# Side-chain swaps in a nanobody against a Sinorhizobium peptidase A2 domain-containing protein

The target was a peptidase A2 domain-containing protein from Sinorhizobium, possibly a single domain of it.

Target sequence: MSKEILMPKTLTLTRESDRDTIYIPIHVFDVGYTKSGELAAELDTGNDHTCIRQNVFDAIGLVADGRMIQVNGVTGGAAGRTARISIGIETANGHKIKISNHEVVVLPTMTCNVLFGRDMLEFFDVAITRGGTTVLTFD

Starting nanobody, numbered sequentially rather than by an antibody scheme: QVQLQESGGGLVQPGGSLRLSCAASGSVSSINAMGWYRQPPGKQREWVATINNKGTINYADSVKGRFAISRDNAKNTVYLQMNDLKPEDTAVYYCNALLKKGESWGQGTQVTVSS

The predicted pose of the binder on its target:
Amino acid sequence: MSKEILMPKTLTLTRESDRDTIYIPIHVFDVGYTKSGELAAELDTGNDHTCIRQNVFDAIGLVADGRMIQVNGVTGGAAGRTARISIGIETANGHKIKISNHEVVVLPTMTCNVLFGRDMLEFFDVAITRGGTTVLTFD
Amino acid sequence: QVQLQESGGGLVQPGGSLRLSCAASGSVSSINAMGWYRQPPGKQREWVATINNKGTINYADSVKGRFAISRDNAKNTVYLQMNDLKPEDTAVYYCNALLKKGESWGQGTQVTVSS
Repeated sequence: MSKEILMPKTLTLTRESDRDTIYIPIHVFDVGYTKSGELAAELDTGNDHTCIRQNVFDAIGLVADGRMIQVNGVTGGAAGRTARISIGIETANGHKIKISNHEVVVLPTMTCNVLFGRDMLEFFDVAITRGGTTVLTFD
Repeated sequence: QVQLQESGGGLVQPGGSLRLSCAASGSVSSINAMGWYRQPPGKQREWVATINNKGTINYADSVKGRFAISRDNAKNTVYLQMNDLKPEDTAVYYCNALLKKGESWGQGTQVTVSS
């Protein structure tokens, strides 16, 4: 049996305090990868949906045309409209991870640009270590 | 941090024109896009126009053909040329900057279209 030892595709993130927000550098694309923007996403395992503020869509020229949905979190729920987008994440070694045609919820107001919810755990493992280190691991 | 200062609002008759300006200062290299939003009396804030750092421009349908957004990179300033103004364009106009991790808003400038 031929075995190649594959190096894991990882992204290591640091923050000053364990209480600081975990930010993931991302690219937001339309589903066809013809329009894009560079942003940071906040990781929030307390939310079940990935959410994006409407003005990110305005800046890229995307339109949310899906169904209305209620998103619940610590501060209560908000109503948004679903959309399909693609998300790019670059690892430390320059691998480009593509999450294509992913359903997100577009909200008129949010405190951050992009909120990664538990739906994103389908695509990467997360290891949060005290002392400010977070490692994402991709297939 | 990015600070935004709007100017150019005022009172104008229907069919008239105004040019709004939004000067950005601070960490201006962090700006991914700048845009204009407006809040008509008694209504929610609504999107008007956006120009991003690649030069892509998008407009709301209600202003297409009447409004033009532009940018002067040397002055870190975005403009909104508003032509053929109508009473329904009456609103406080806000400048917005989309940043990598968040956004910044100006304080707003009043535009009133009335005979």

All structures and binding effects here were computed rather than measured, so read them as predictions.

## 1. L98→F

In the starting design, our first reference, binder L98 in CDR3 packed against target L39 and V56. The binder with L98→F was predicted to underperform the reference by a wide margin. It could not be placed reliably on the target, so no new contacts could be assigned. The ring may have been too bulky for this spot.

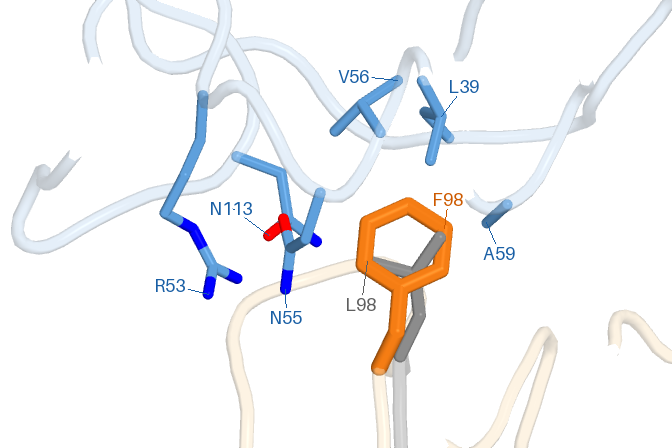
L98→F near target L39, V56 and A59, with the old side chain gray, the new one orange and target residues blue. Only one of the repeated predictions is pictured each time, with dashes for its possible hydrogen bonds; the discussion ignores those that don't recur across predictions.

## 2. T50→N

Binder T50, in CDR2, rested against D58 and A59 of the target's helix. Relative to the reference, T50→N seemed to strongly disfavor complex formation in the model. N50 touched A59 and hydrogen-bonded to its backbone, but no longer packed on D58. The new bond apparently could not replace threonine's fit.

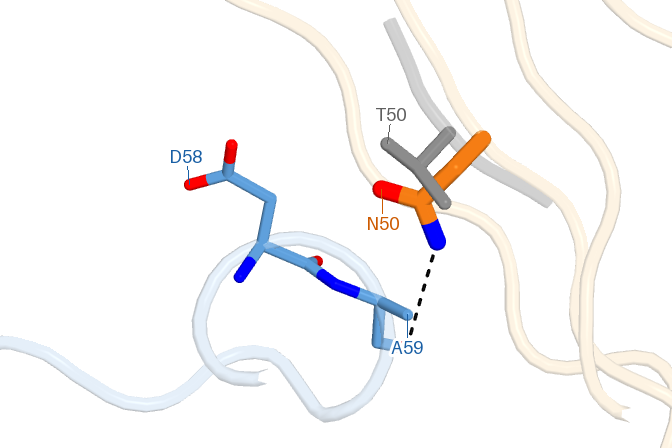
T50→N beside target D58 and A59.

## 3. T50→G

This swap removed the same threonine side chain from its place against target D58 and A59. For the T50→G variant, the interface was predicted to bind worse than the reference. Glycine made no lasting contact. Although binder K100 gained packing on target E38, binder Y37, N52 and N96 lost their hydrogen bonds to the helix, suggesting that threonine helped seat the surrounding surface.

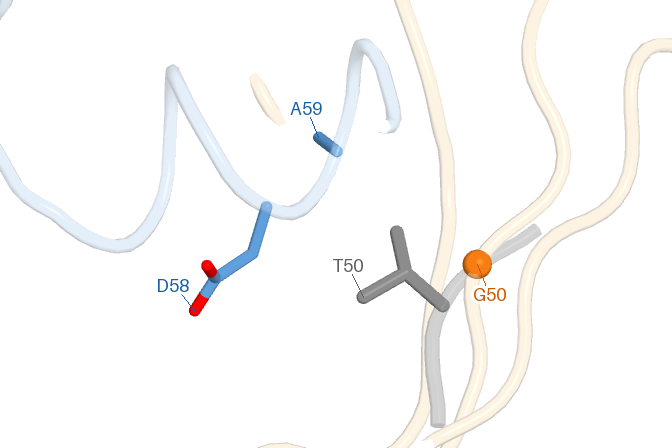
T50→G with target D58 and A59.

## 4. L98→I

The binder leucine that touched target L39 and V56 became its isomer. Introducing L98→I gave a predicted improvement in binding, and this mutant became the reference.

I98 packed on target N55 instead. In CDR1, binder N32 gained packing on target G37 and L39 and a hydrogen bond to the G37 backbone, while binder K54 lost its bond to target S36. Branching nearer the backbone may have let CDR1 settle against the target strand.

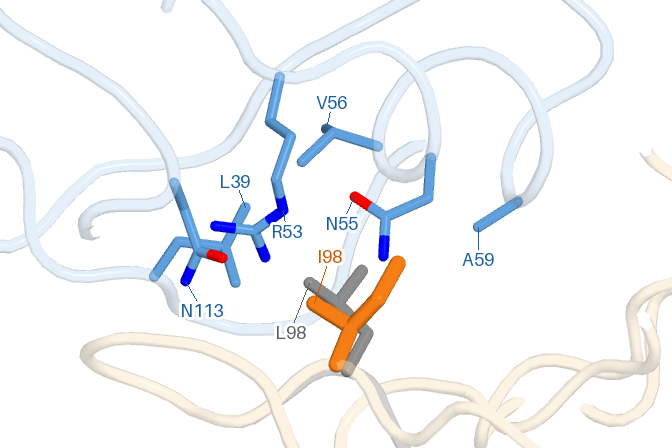
L98→I among target L39, N55 and V56.

## 5. G102→T

Binder G102, in CDR3, only grazed target R53, T111 and N113. Our model estimated that G102→T diminished binding, so the reference stayed. T102 hydrogen-bonded to the T111 backbone, and binder K101 gained a backbone bond with N113, but binder N32 lost its recently gained contacts. Threonine may have shifted CDR3 at the expense of CDR1.

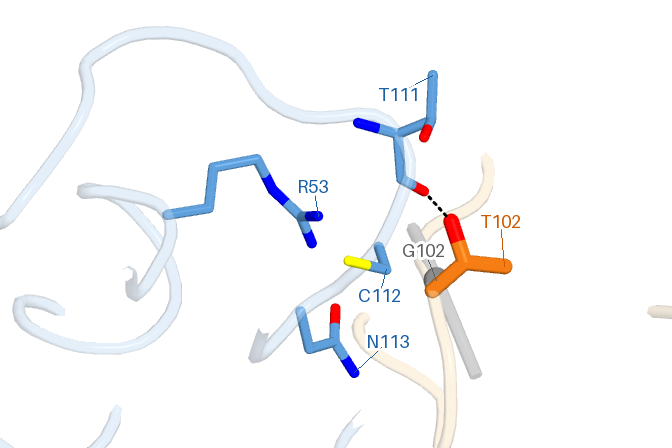
G102→T near target R53, T111 and N113.

## 6. N32→F/I98→L/E103→D

Binder N32 contacted the target strand from G37 to L39, and I98 touched target N55. In CDR3, E103 formed a salt bridge with target R53 and a hydrogen bond to N55. The binder with these swaps was predicted to fall far short of the reference.

F32 packed on target G37, A59 and I60, L98 touched N55 and V56, and D103 kept glutamate's polar contacts. Binder N96 lost its bond to N55. Undoing the favorable isoleucine plausibly contributed, but the combination left the cause uncertain.

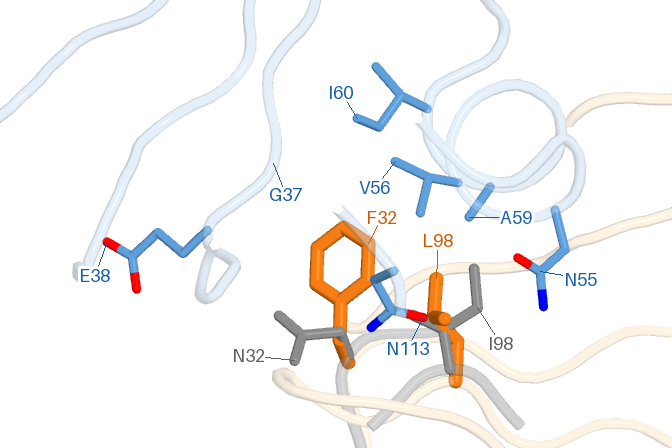
N32→F and I98→L with target G37, N55, V56, A59 and I60.

## 7. E103→Q

Binder E103, which paired with target R53 and hydrogen-bonded to N55, became a neutral amide. Relative to the reference, E103→Q seemed to leave predicted complex formation essentially unaffected, and it was not kept. Q103 still packed on R53 and hydrogen-bonded to R53 and N55, which apparently made up for the missing salt bridge.

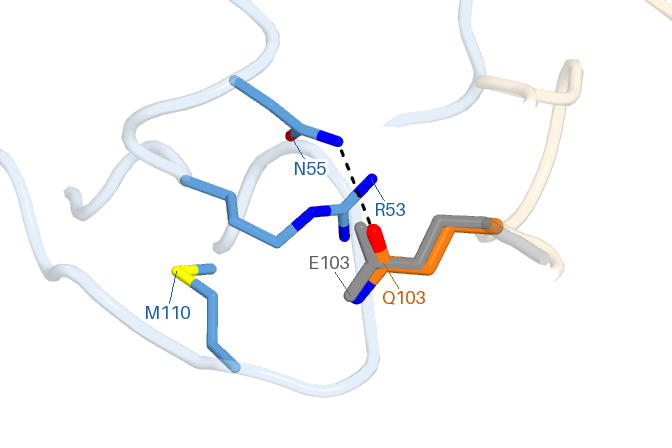
E103→Q beside target R53 and N55.

## 8. K101→R/G102→E/E103→S

In CDR3, binder K101 packed on target Y23 and A40, G102 made only glancing contact, and E103 engaged target R53 and N55. For this variant, the modeled interface bound far worse than the reference.

R101 still touched Y23, R101 and E102 bonded to target N113 through their backbones, and S103 hydrogen-bonded to R53, N55 and N113. The salt bridge disappeared, as did binder N32's contacts with target G37 and L39. No single swap could be blamed.

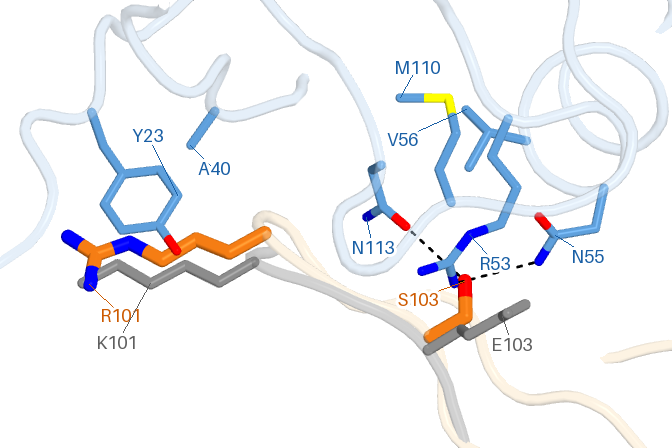
K101→R and E103→S with target Y23, R53, N55 and N113.

## 9. N32→F/K100→T/G102→D

Binder N32 lay along target G37 to L39, while G102 hardly met the target. In CDR3, K100 packed along target E38 to A40, formed a salt bridge with E38, and bonded through its backbone to A40 and N113. Introducing these swaps gave a predicted improvement in binding, making this mutant the reference.

F32 packed on target G37, L39 and I60, T100 kept only the backbone bonds, and D102 remained peripheral. Binder Y37 gained packing on target N55, and binder K54 and K101 gained hydrogen bonds to target S36 and N113, respectively. Covering a hydrophobic patch with a ring may have helped, but the credit belonged to the set.

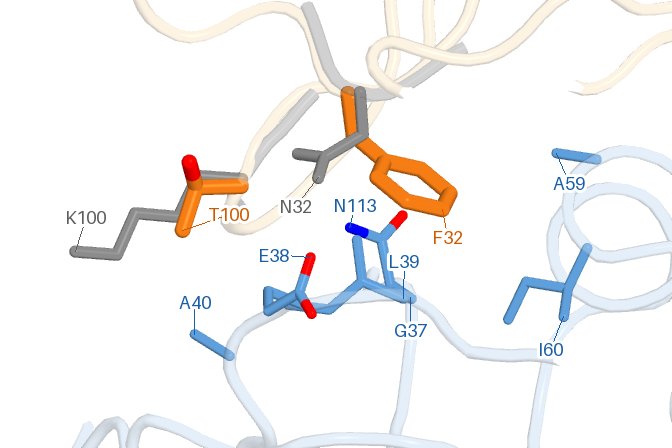
N32→F and K100→T with target G37, E38, L39, A40 and I60.

## 10. K101→R

Binder K101 leaned on target Y23 and shared a backbone hydrogen bond with target N113. Our model estimated that K101→R did not appreciably change binding, so the reference stood. Arginine preserved those contacts, and binder T100 gained packing on target L39. Either long, positive side chain seemed able to lie against the tyrosine.

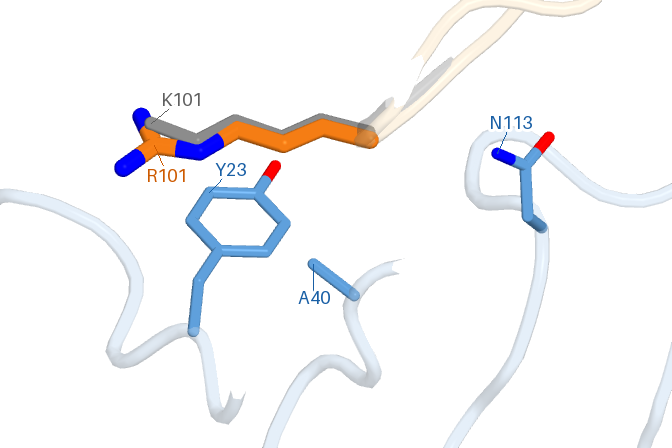
K101→R near target Y23, A40 and N113.

## 11. D102→Y

Binder D102 only brushed target R53, T111 and N113. The binder with D102→Y was predicted to underperform the reference. Tyrosine made equally little contact. Binder T100 gained packing, but binder Y37 lost its hold on target N55 and D58, and K101 lost its backbone bond with N113. The cost was therefore probably indirect.

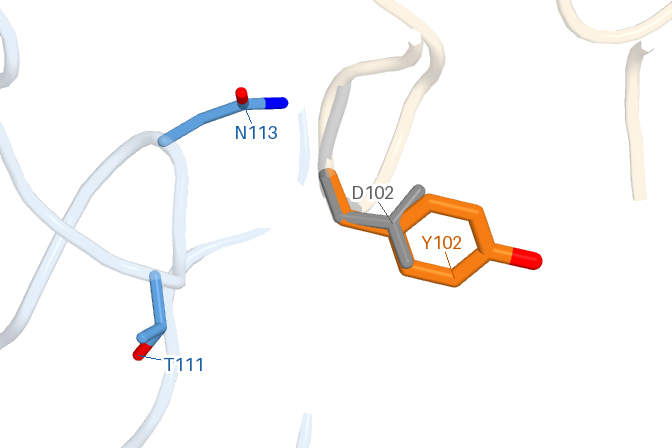
D102→Y beside target T111 and N113.

## 12. N96→D/I98→V/D102→R

In CDR3, binder N96 hydrogen-bonded to target N55, I98 packed on that same residue, and D102 sat at the interface's edge. Relative to the reference, these swaps seemed to heavily disfavor modeled complex formation. No dependable bound arrangement emerged, so contacts could not explain the result.

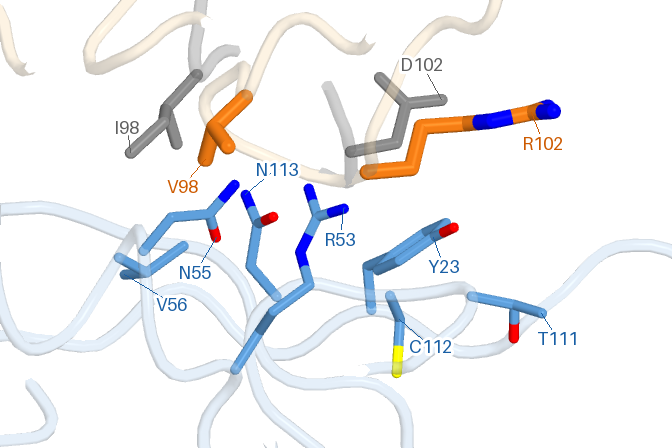
I98→V and D102→R with target R53, N55, V56 and N113.

## 13. E103→D

Binder E103 packed against target R53, formed a salt bridge with it, and hydrogen-bonded to target N55. For the E103→D variant, the interface was predicted to bind better, and this mutant became the reference.

D103 retained all those interactions, while binder T100 gained packing on target L39 and A40. The shorter acid may have drawn CDR3 closer. This swap had also been part of mutant 6, a reminder that a poor combination can contain a swap that is useful in another setting.

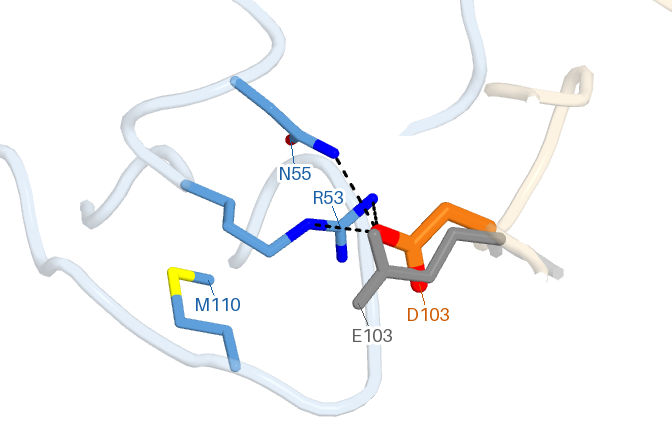
E103→D beside target R53 and N55.

## 14. N96→T/K101→Y/D103→Q

Binder N96 bonded to target N55, K101 contacted target Y23 and N113, and D103 paired with target R53. Introducing these swaps gave a steep predicted decline in binding from the reference.

T96 had no stable contact, Y101 kept Y23 but lost the backbone bond with N113, and Q103 hydrogen-bonded to R53 and N55 without a salt bridge. Binder Y37 also lost its bond to target D58. These losses may have added up.

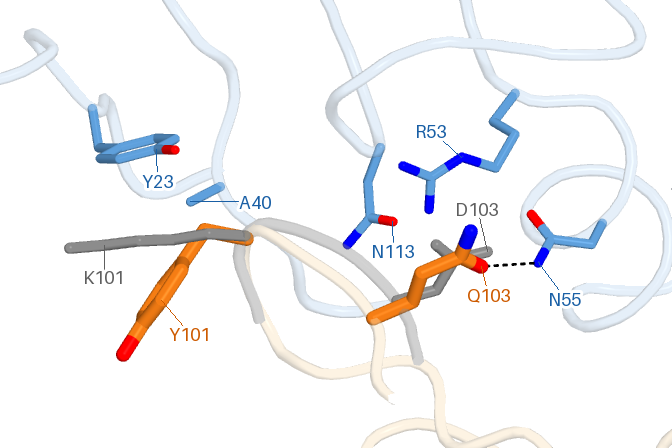
K101→Y and D103→Q with target Y23, R53, N55 and N113.

## 15. N96→R/D102→V/D103→N

Binder N96 and D103 hydrogen-bonded to target N55, D103 also paired with target R53, and D102 made little contact. Our model estimated that these swaps greatly diminished binding compared with the reference.

R96 brought a positive charge close to R53, V102 stayed marginal, and N103 bonded to target N113 instead. Binder framework residues Y37 and W47 lost their helix contacts. Adding a base while removing acids near R53 plausibly caused repulsion, though no swap was isolated.

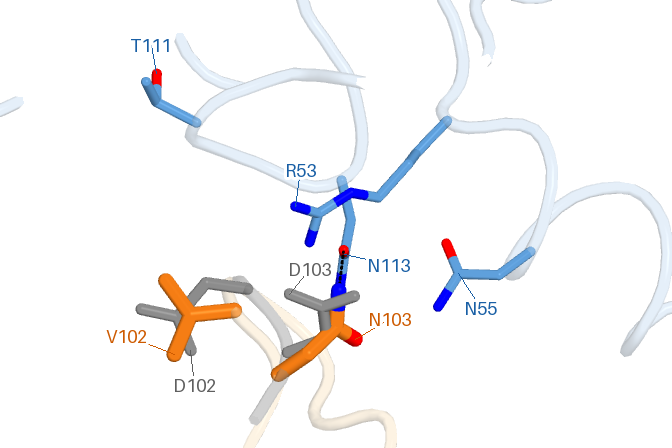
D102→V and D103→N with target R53, N55, T111 and N113.

## 16. D103→Y

The binder aspartate that engaged target R53 and N55 became aromatic. The binder with D103→Y was predicted to underperform the reference severely.

Y103 packed on target R53, T111 and C112 and bonded to the target M110 backbone, giving up aspartate's polar contacts. New hydrogen bonds formed elsewhere, but binder N96 lost its bond to N55, and T100 and K101 lost theirs to target N113. Accommodating the ring probably displaced the loop.

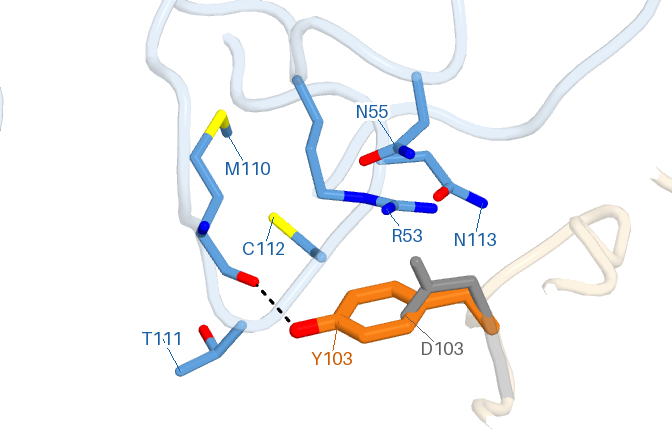
D103→Y among target R53, M110, T111 and C112.

## 17. I98→M

Binder I98 rested on target N55. Relative to the reference, I98→M seemed to sharply disfavor predicted complex formation. Methionine reached target V56 and A59 as well, but binder Y37 and N52 lost their hydrogen bonds to the helix, and T100 lost packing on target A40. The longer side chain may have wedged its neighbors away.

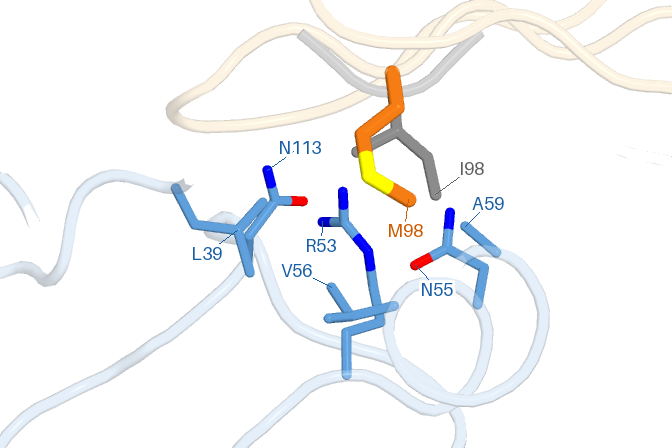
I98→M near target N55, V56 and A59.

## 18. F32→I

In the reference, binder F32 covered target G37, L39, A59 and I60. For the F32→I variant, the interface was predicted to bind far worse. I32 touched only L39. Although hydrophobic, isoleucine apparently lacked the reach to span strand and helix.

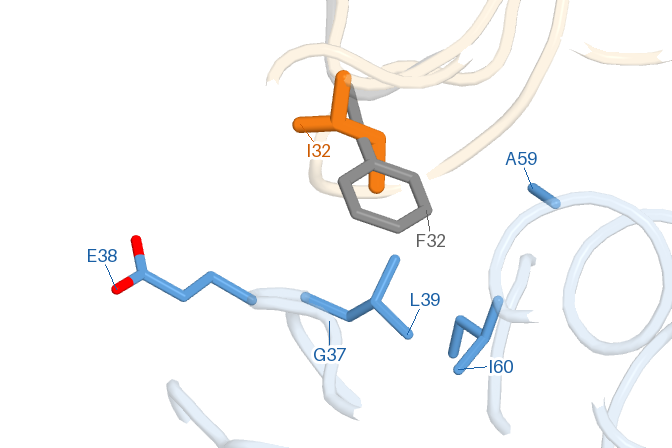
F32→I with target G37, L39, A59 and I60.

## What the predictions favored

The best design was mutant 13, carrying N32→F/L98→I/K100→T/G102→D/E103→D. Its interface was modeled with confidence, and it was predicted to bind far better than the starting nanobody.

Final sequence: QVQLQESGGGLVQPGGSLRLSCAASGSVSSIFAMGWYRQPPGKQREWVATINNKGTINYADSVKGRFAISRDNAKNTVYLQMNDLKPEDTAVYYCNAILTKDDSWGQGTQVTVSS

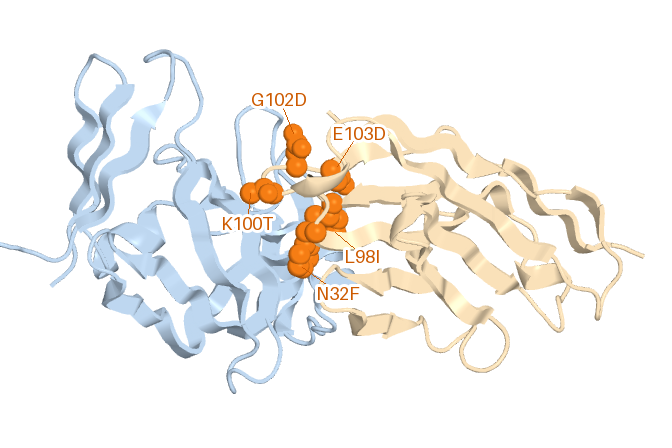
The whole final complex, with the target pale blue, the binder pale orange and side chains that differ from the start as orange spheres.

Between the target's strand and helix, the predictions favored a broad aromatic side chain, phenylalanine, at binder position 32. Against the helix they favored compact, β-branched residues, namely threonine at 50 and isoleucine at 98. Around these, binder W47 packed on target D58, while binder Y37, N52 and N96 hydrogen-bonded to target D58, the A59 backbone and N55, respectively.

Binder positions 99 to 101 held target A40 and N113 largely through backbone bonds. Threonine served at 100, and either lysine or arginine suited 101, against target Y23. At 103, a short acid facing target R53 and N55 did best.

The predictions argued against phenylalanine or methionine at binder position 98, glycine or asparagine at 50, isoleucine at 32, threonine or tyrosine at 102, tyrosine at 103 and, less certainly, positive charge near target R53. Above all, they favored side chains that fitted without disturbing their neighbors' hold on the helix and on N113.